Student: The site on this acylphosphatase from a Gammaproteobacteria bacterium mixes bulky tryptophans with acidic and basic side chains, spread over helices and strands. How can an antibody Fv cover the greasy parts while satisfying the charges? Here are the sequences.

Target: MCRRCLVSGRVQGVFFRASTQARAQELGVSGYARNLPDGRVEVLACGAETQVAALCDWLWRGPTYAKVEQVRCEPVDVAPPDTFTTT

Starting Fv: VH: EVQLVESGAEVKKPGASVKVSCKASGYTSTSRFMHWVRQAPGQRLEWMGWILFEYGITKYSQKFQDRVTITRDTSASTAYMELSSLRSEDTAIYYCARGSGGGGGGGSGGGEYALHYWGQGTLVTVSS VL: QSALTQPASVSGSPGQSITISCTGTSSDIGGFNYVSWFQQHPGKAPKLMLYDVSIRPSGVSSRFSGSKSGNTASLTISGLQAEDEADYYCSSETVRYPLVFGGGTKLTVL

The two are predicted to dock like this:
Amino acid sequence: MCRRCLVSGRVQGVFFRASTQARAQELGVSGYARNLPDGRVEVLACGAETQVAALCDWLWRGPTYAKVEQVRCEPVDVAPPDTFTTT
Amino acid sequence: EVQLVESGAEVKKPGASVKVSCKASGYTSTSRFMHWVRQAPGQRLEWMGWILFEYGITKYSQKFQDRVTITRDTSASTAYMELSSLRSEDTAIYYCARGSGGGGGGGSGGGEYALHYWGQGTLVTVSS
Amino acid sequence: QSALTQPASVSGSPGQSITISCTGTSSDIGGFNYVSWFQQHPGKAPKLMLYDVSIRPSGVSSRFSGSKSGNTASLTISGLQAEDEADYYCSSETVRYPLVFGGGTKLTVL
């Protein structure tokens, strides 16, 4: 299954994408994390429902210097990628 | 099946604090948020805040953010809501509530705001 | 700050259909598909009747249905029965807060 998440707050320039990739790899979740022009981080999370939910919960915390204000995840119908990348 | 059991009714004086507990039992691996909602006599439901159990992360409504503290004990599957500087208008029933997970929605896991499961409610009476 | 607007009361006769409205803004009902409806009998905790605009939880009668158009969500009860007499609350996710409730609607079955 796949979910597309939008993360708002002080979330760019704080290693958010790299930290999300590390957490996703620990969970066996594929997808991507990328910065959006509006200051949000977009995360695609694909994998088993329990593991995707665990990554989505982690996005509320983020790395140490992030200040996450909102996480919004929605199901999406896309082909799961093989790995988790940052862009 | 998920059950939410709250602590018993409380009578408090103005200026005191109250701490209500909510113990979750049953299987619900997909819902990790506990919400607190109150209802004064004859009034609408008011969302107070939630806690994400694994990380202890909280969100509070603007109305309560200066007086409410939500905590949890993960080993006891229990959430706590403490309201300080009580006034007579804080007389209300305080509910804990939880989603089942697995739908769309804001927080993670979807369905977290659907509030499938409710505690029985804790009456807090604030009187001089 | 926006609150969801519901009529204070609605009434109907047994067997009729009734609709309860819940009006918000583009920052809540209009912007999201995460509307829930709760039934509350006197002295009882609320019971979830619908979520995600139109989805019935297990055990909820198919007489309860939901829809949304623009900034307004609707709960429709068909084949009205005496036990449907209760208070009904809508809720929605908002841009700023995870959850906001409507003011409630008292349904009377005549």

Tutor: The structures and binding effects are all computed, and would take experiments to confirm. Numbering runs sequentially along each chain. HC and LC mark the antibody's heavy and light chains; unmarked residues are the target's. Each mutant is built on, and compared with, the best design so far.

Student: Take HC Arg32→Pro/HC Leu52→Gln. The arginine forms a salt bridge with Asp57, and the leucine rests against Asp57 and Trp60.

Tutor: This is expected to reduce affinity greatly, and no reliable binding arrangement emerges. Losing a charge pair and a nonpolar contact could each matter.

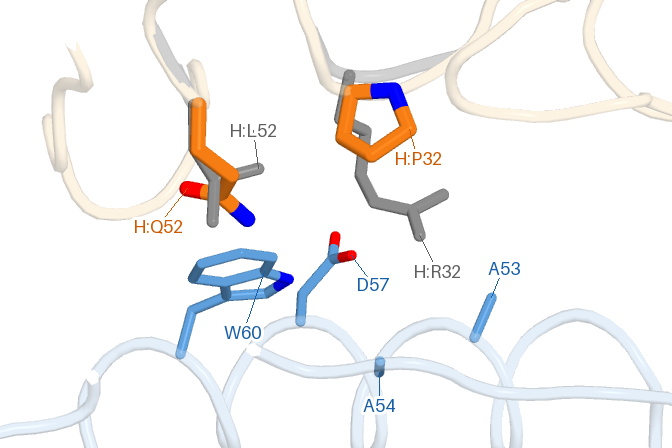
HC Arg32→Pro/HC Leu52→Gln overlaid on the earlier pose near Asp57 and Trp60, with old side chains gray, new ones orange and target residues blue. Dashes in these pictures mark polar contacts in a single prediction; the discussion ignores those that don't recur across predictions.

Student: What about HC Ser100→Arg/HC His116→Glu, in CDR-H3? Neither original residue keeps contact with the target.

Tutor: The pair is expected to enhance affinity, and becomes the best design so far. The new residues make no lasting contact either, but LC Glu93 now leans on Arg72, and LC Thr94 forms a backbone hydrogen bond with it. The effect may be indirect, through loop shape.

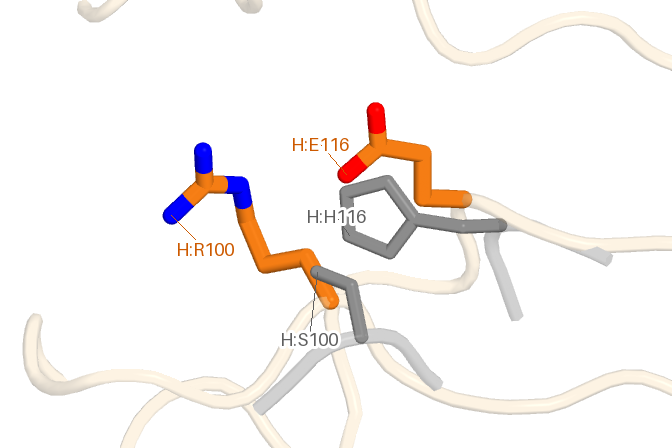
HC Ser100→Arg/HC His116→Glu, with no target residue near enough to draw.

Student: And HC Gly102→Thr/HC Gly104→Thr? These glycines graze Glu49 and Pro75, respectively.

Tutor: Predicted affinity is about the same, so neither is kept. HC Thr102 still grazes Glu49 and HC Thr104 gains a backbone hydrogen bond with Arg3, while HC Arg32 loses contact with Ala53. Gain and loss may cancel.

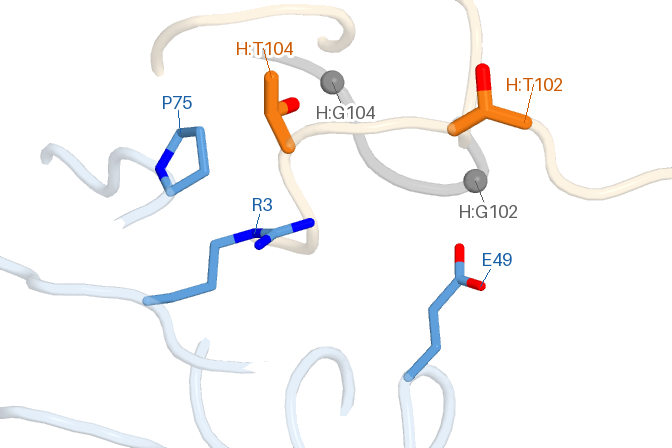
HC Gly102→Thr/HC Gly104→Thr with Arg3, Glu49 and Pro75.

Student: Consider HC Phe33→Leu/HC Gly104→Val/HC Gly110→Ser. The phenylalanine brushes Asp57 and Trp60, and the glycines brush Pro75 and Arg3, respectively.

Tutor: They are expected to reduce affinity. The antibody shifts, and HC Val104 settles against Met1 and Glu49, while the other new residues stay clear of the target. Perhaps leucine cannot fill the aromatic ring's space beside Trp60.

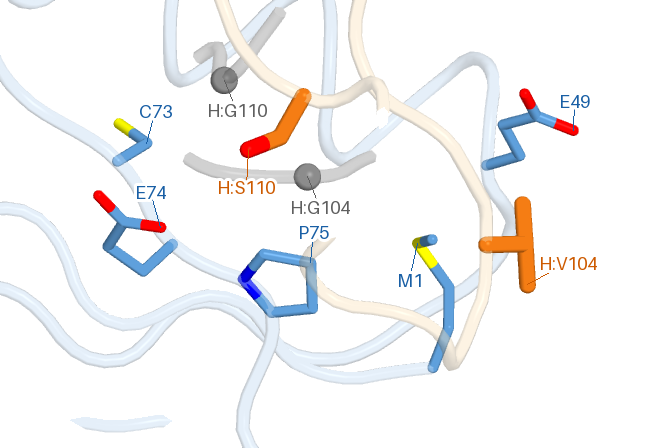
HC Gly104→Val/HC Gly110→Ser near Met1, Glu49 and Pro75, with the old binder overlaid on the new pose.

Student: What of HC Arg32→Lys/HC Phe33→Leu/LC Arg96→Val? HC Arg32 contacts Ala53 and pairs with Asp57, HC Phe33 skims Asp57 and Trp60, and LC Arg96 has no regular partner.

Tutor: A large reduction in affinity is expected, with the antibody's placement uncertain. Lysine keeps the charge but lacks arginine's flat, multi-donor tip, which may suit Asp57 better. The accompanying changes could also be responsible.

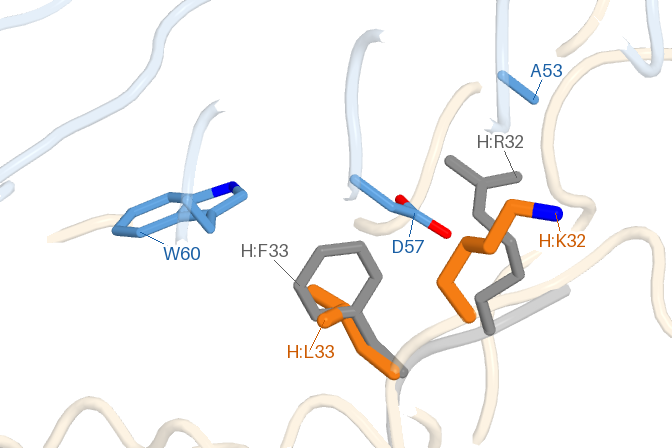
HC Arg32→Lys/HC Phe33→Leu overlaid on the earlier pose near Ala53, Asp57 and Trp60.

Student: Then HC Phe33→Leu/HC Gly109→Asp/LC Phe32→Ser? Besides HC Phe33's light contacts, the glycine grazes Arg3, Cys56 and Cys73, and LC Phe32 lies against Arg72.

Tutor: These are expected to reduce affinity sharply, and give no dependable complex. Serine cannot offer Arg72 an aromatic face, and aspartate may be hard to fit where glycine sat.

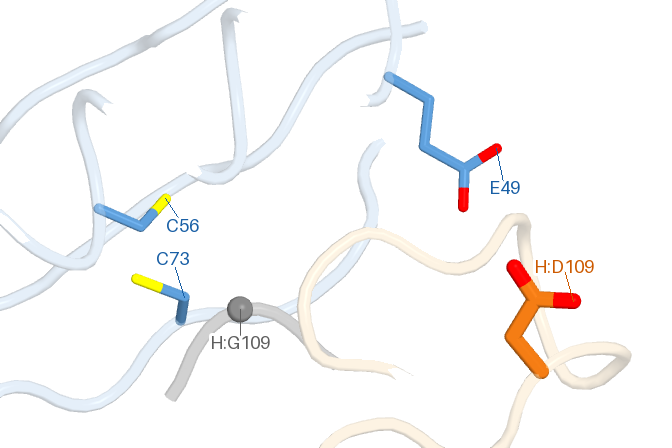
HC Gly109→Asp overlaid on the earlier pose near Glu49, Cys56 and Cys73.

Student: How about HC Glu54→Ser/LC Ile55→Lys/LC Val95→Asp? Only the valine reaches the target, lightly touching Gln70 and Arg72.

Tutor: The combination is expected to enhance affinity, making it the best design so far. HC Ser54 hydrogen-bonds to Asp57, LC Asp95 makes a backbone hydrogen bond with Gln70, and LC Lys55 stays out of contact. LC Glu93 no longer nestles against Arg72, though they share a salt bridge. Replacing an acid near Asp57 with a hydroxyl plausibly helps, as may adding one near Arg72, but neither is tested alone.

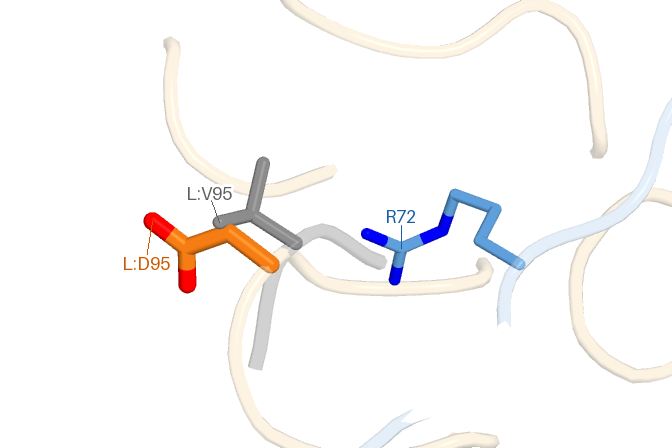
LC Val95→Asp beside Arg72.

Student: What happens with HC Tyr55→Ile/HC Lys59→Leu? The tyrosine covers Asp57, Trp58 and Arg61; the lysine hydrogen-bonds to Glu69's backbone.

Tutor: Affinity is expected to fall steeply. HC Ile55 makes only a backbone hydrogen bond with Arg61, HC Leu59 loses touch, and HC Ile57 comes off Trp60. The helix probably favors a broad ring, and leucine has no side-chain donor for Glu69.

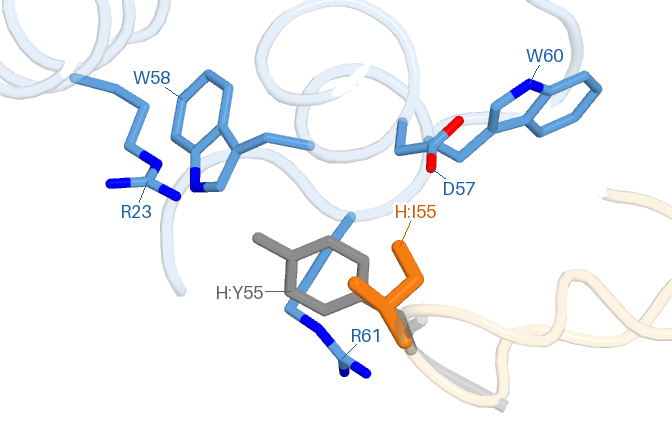
HC Tyr55→Ile with Arg23, Asp57, Trp58, Trp60 and Arg61.

Student: Take HC Arg32→His/HC Ser54→Gln/HC Gly107→Met. The arginine and serine both bond to Asp57, and the glycine skims Val71 and Cys73.

Tutor: That is expected to reduce affinity. HC His32 and HC Gln54 both let go of Asp57. HC Ser31 hydrogen-bonds to it instead, and HC Met107 lies against Arg3, Cys73 and Glu74, but these apparently cannot replace what is lost.

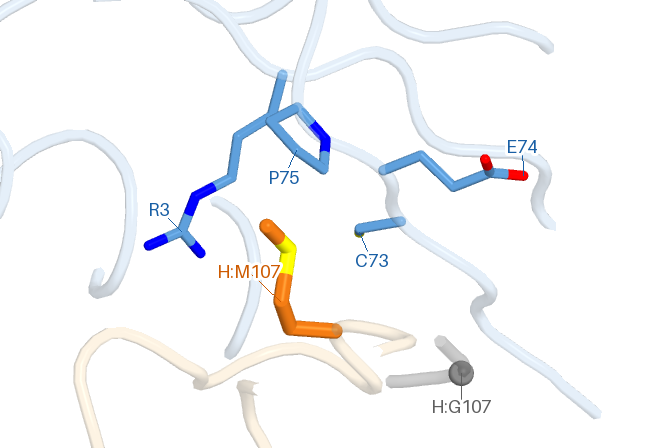
HC Gly107→Met near Arg3, Cys73 and Glu74, with the old binder overlaid on the new pose.

Student: And HC Arg32→Pro/HC Gly103→Ile/LC Glu93→Gln? HC Arg32 pairs with Asp57, the glycine brushes Arg3, and LC Glu93 pairs with Arg72.

Tutor: Here the expected reduction in affinity is large. The antibody moves: HC Pro32 only grazes Asp57, HC Leu52 leaves it, and HC Ile103 finds no partner. LC Gln93 touches Arg72 but is uncharged. Losing charge pairs on both helix and strand is a likely cause.

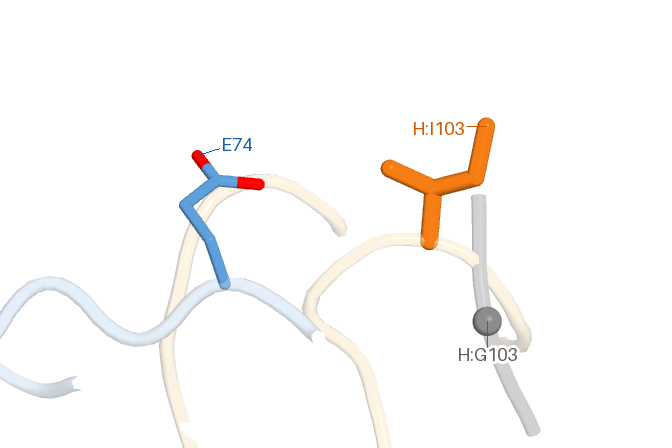
HC Gly103→Ile with Glu74.

Student: What about HC Leu52→Ile/LC Asp95→Val? The leucine sits against Asp57 and Trp60, and the aspartate has its backbone hydrogen bond with Gln70.

Tutor: They are expected to reduce affinity substantially. HC Ile52 keeps the same partners, and HC Tyr55 even gains hydrogen bonds with Arg23, Ala54 and Arg61. LC Val95 merely brushes Gln70 and Arg72. The lost bond may contribute, but the contacts hardly explain so large a drop.

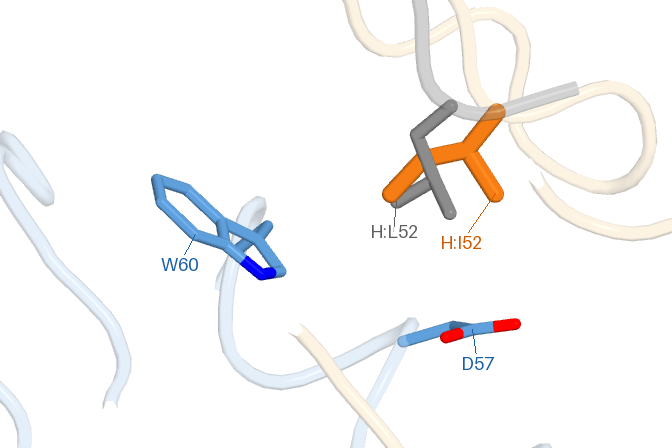
HC Leu52→Ile with Asp57 and Trp60.

Student: And HC Leu52→Pro/LC Asp95→Leu, altering those same contacts?

Tutor: Much lower affinity is expected, and the complex cannot be placed with confidence. Proline may distort CDR-H2 beside Trp60, while leucine removes a negative charge near Arg72.

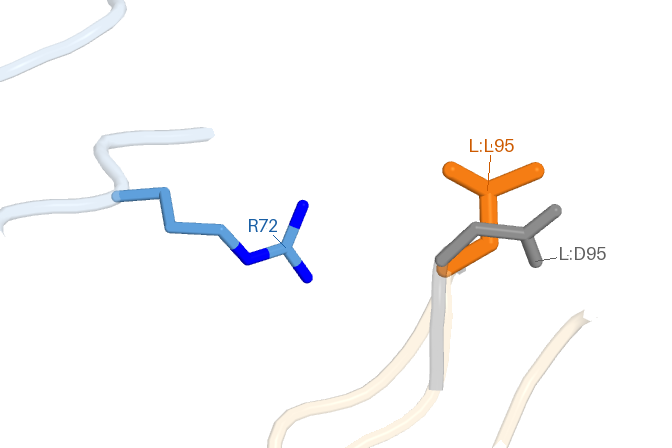
LC Asp95→Leu overlaid on the earlier pose near Arg72.

Student: Consider HC Leu52→Arg/HC Ser108→Pro. The leucine contacts Asp57 and Trp60, and the serine hydrogen-bonds to Val71's backbone.

Tutor: This is expected to reduce affinity severely, leaving no trustworthy arrangement. Arginine could in principle pair with Asp57, but may not fit leucine's space. Proline has neither a hydroxyl nor a backbone NH to offer the strand.

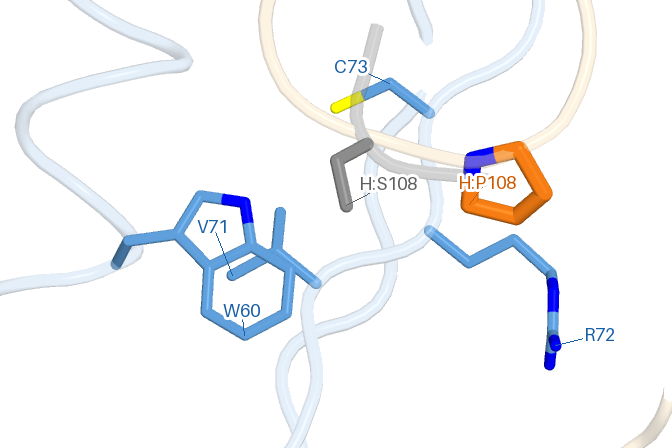
HC Ser108→Pro overlaid on the earlier pose near Trp60, Val71, Arg72 and Cys73.

Student: How does HC Gly106→Val/HC Gly107→Arg fare? Both glycines graze Cys73, and the second also Val71.

Tutor: It is expected to reduce affinity. HC Val106 loses contact, and HC Arg107 only skims Cys73. The loop may need glycine's flexibility to follow the strand.

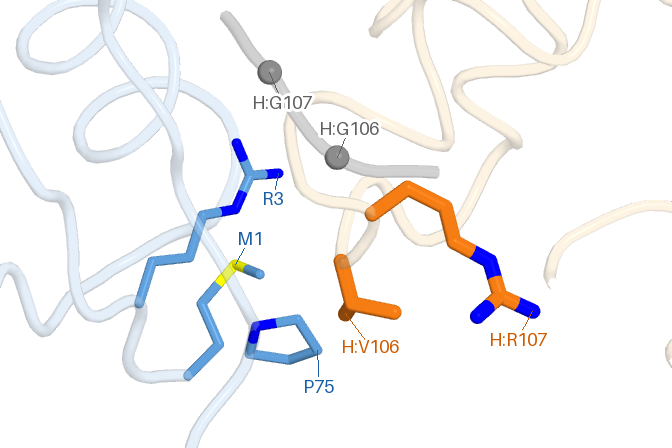
HC Gly106→Val/HC Gly107→Arg near Met1, Arg3 and Pro75, with the old binder overlaid on the new pose.

Student: Then HC Leu52→Asn/HC Gly107→Ser, replacing the leucine against Asp57 and Trp60 and the glycine by Val71 and Cys73?

Tutor: A major loss of affinity is expected, without a credible binding position. Asparagine is close to leucine in shape but polar, so probably covers Trp60 poorly. The serine may also hinder CDR-H3.

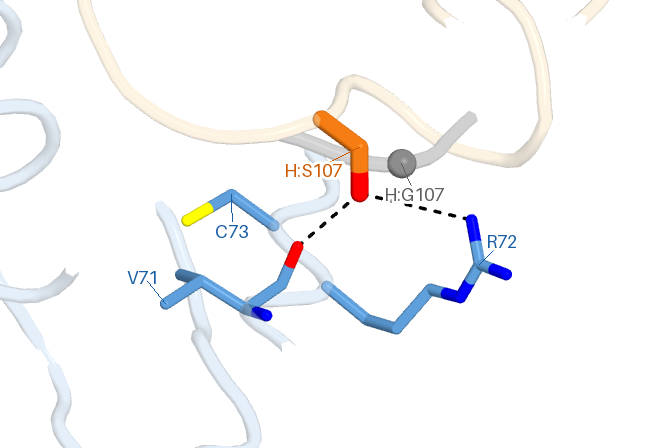
HC Gly107→Ser with Val71, Arg72 and Cys73.

Student: What of HC Leu52→Ile/HC Glu112→Asp? The leucine meets Asp57 and Trp60, while the glutamate has no lasting contact.

Tutor: These are expected to reduce affinity greatly. HC Ile52 retains both partners and HC Asp112 has none; HC Tyr55 gains a hydrogen bond to Arg23, while LC Tyr34 stops resting on Glu74. Since both mutants with HC Ile52 fare poorly, leucine's exact shape may matter, though the contacts don't show why.

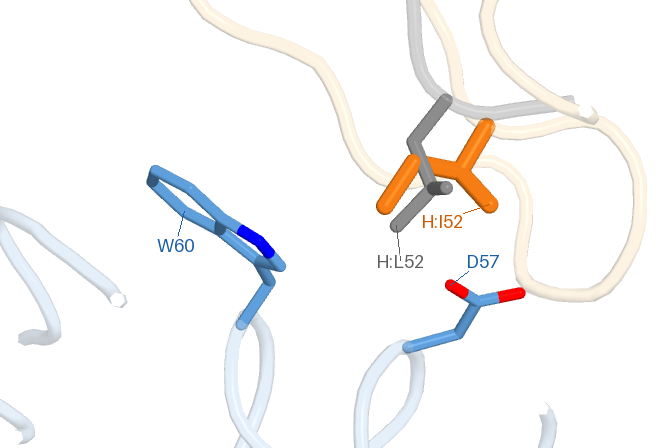
HC Leu52→Ile beside Asp57 and Trp60.

Student: Take HC Arg32→Pro/HC Gly107→Asp/LC Tyr34→Leu. The arginine pairs with Asp57, the glycine brushes Val71 and Cys73, and the tyrosine both rests on and hydrogen-bonds to Glu74.

Tutor: Affinity is expected to drop far, and the placement is unresolved. Neither proline nor leucine can donate a side-chain hydrogen bond, which would deprive Asp57 and Glu74 of partners.

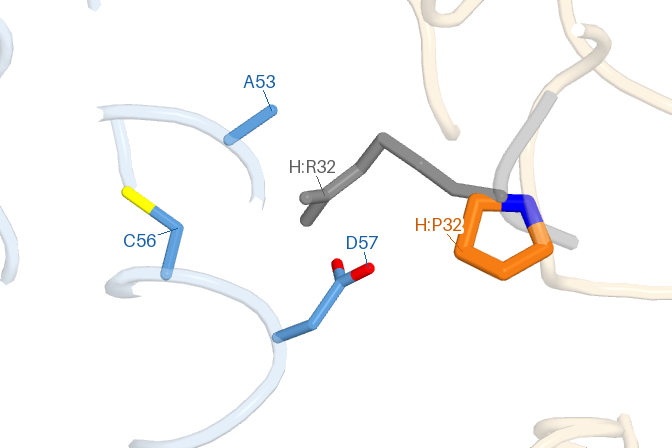
HC Arg32→Pro with Ala53, Cys56 and Asp57.

Student: And HC Arg32→Tyr/HC Tyr55→His/LC Tyr34→Arg? The originals hold Asp57, the Asp57–Trp58–Arg61 patch and Glu74, respectively.

Tutor: They are expected to reduce affinity by a wide margin. The antibody shifts, and HC Tyr32 loses Asp57. HC His55 keeps Asp57 and Arg61, adding a backbone hydrogen bond with the latter, but misses Trp58. LC Arg34 bonds to Cys73's backbone and sits close to Arg72, likely repelling it, although LC Glu93 gains closer contact there.

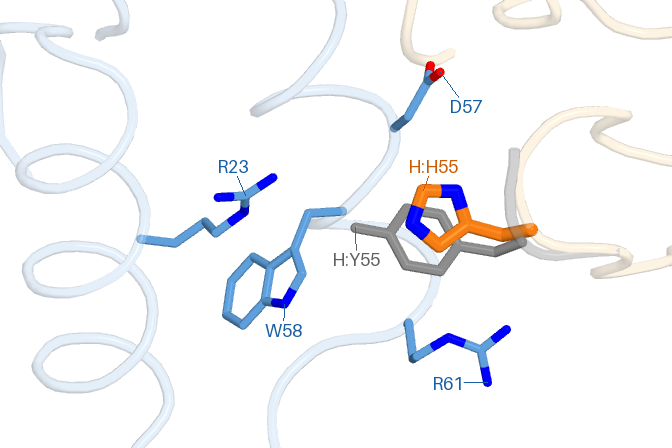
HC Tyr55→His with Arg23, Asp57, Trp58 and Arg61.

Student: Which design comes out best overall?

Tutor: The one carrying HC Ser100→Arg/HC His116→Glu and HC Glu54→Ser/LC Ile55→Lys/LC Val95→Asp. It is expected to enhance affinity greatly over the start, with moderate confidence in its modelled interface.

Final Fv: VH: EVQLVESGAEVKKPGASVKVSCKASGYTSTSRFMHWVRQAPGQRLEWMGWILFSYGITKYSQKFQDRVTITRDTSASTAYMELSSLRSEDTAIYYCARGRGGGGGGGSGGGEYALEYWGQGTLVTVSS VL: QSALTQPASVSGSPGQSITISCTGTSSDIGGFNYVSWFQQHPGKAPKLMLYDVSKRPSGVSSRFSGSKSGNTASLTISGLQAEDEADYYCSSETDRYPLVFGGGTKLTVL

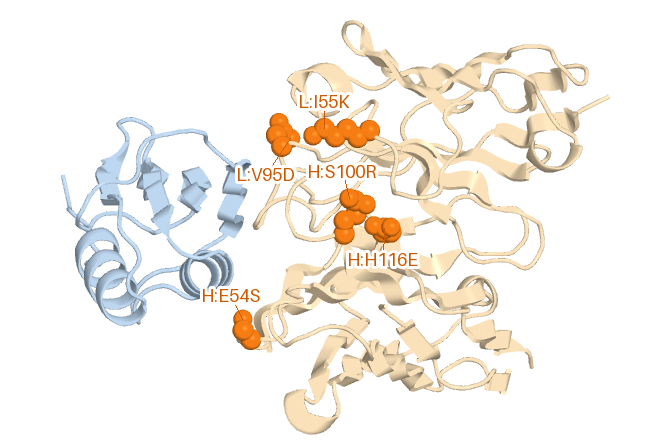
The whole final complex, with the target pale blue, the binder pale orange and side chains that differ from the start as orange spheres.

Student: So what does this target want from a binder?

Tutor: On the helix, the predictions favor arginine at HC 32 and a small hydroxyl at HC 54 for Asp57. Trp60 takes nonpolar cover from HC Phe33, HC Trp50, HC Leu52 and HC Ile57, while the ring of HC Tyr55 spans Asp57, Trp58 and Arg61.

Along the strands, they favor hydrogen bonds: HC Lys59 and HC Ser108 to the backbone of Glu69 and Val71, LC Tyr34 to Glu74, and backbone bonds linking HC Gly109 with Arg3, LC Thr94 with Arg72 and LC Asp95 with Gln70. Arg72 also suits an aromatic and an acidic partner, LC Phe32 and LC Glu93.

They disfavor replacing HC Arg32 or HC Leu52, even conservatively, shrinking the aromatics, adding a side chain at HC Gly107, and placing positive charge beside Arg72. Because the changes always come in groups, each preference remains an inference.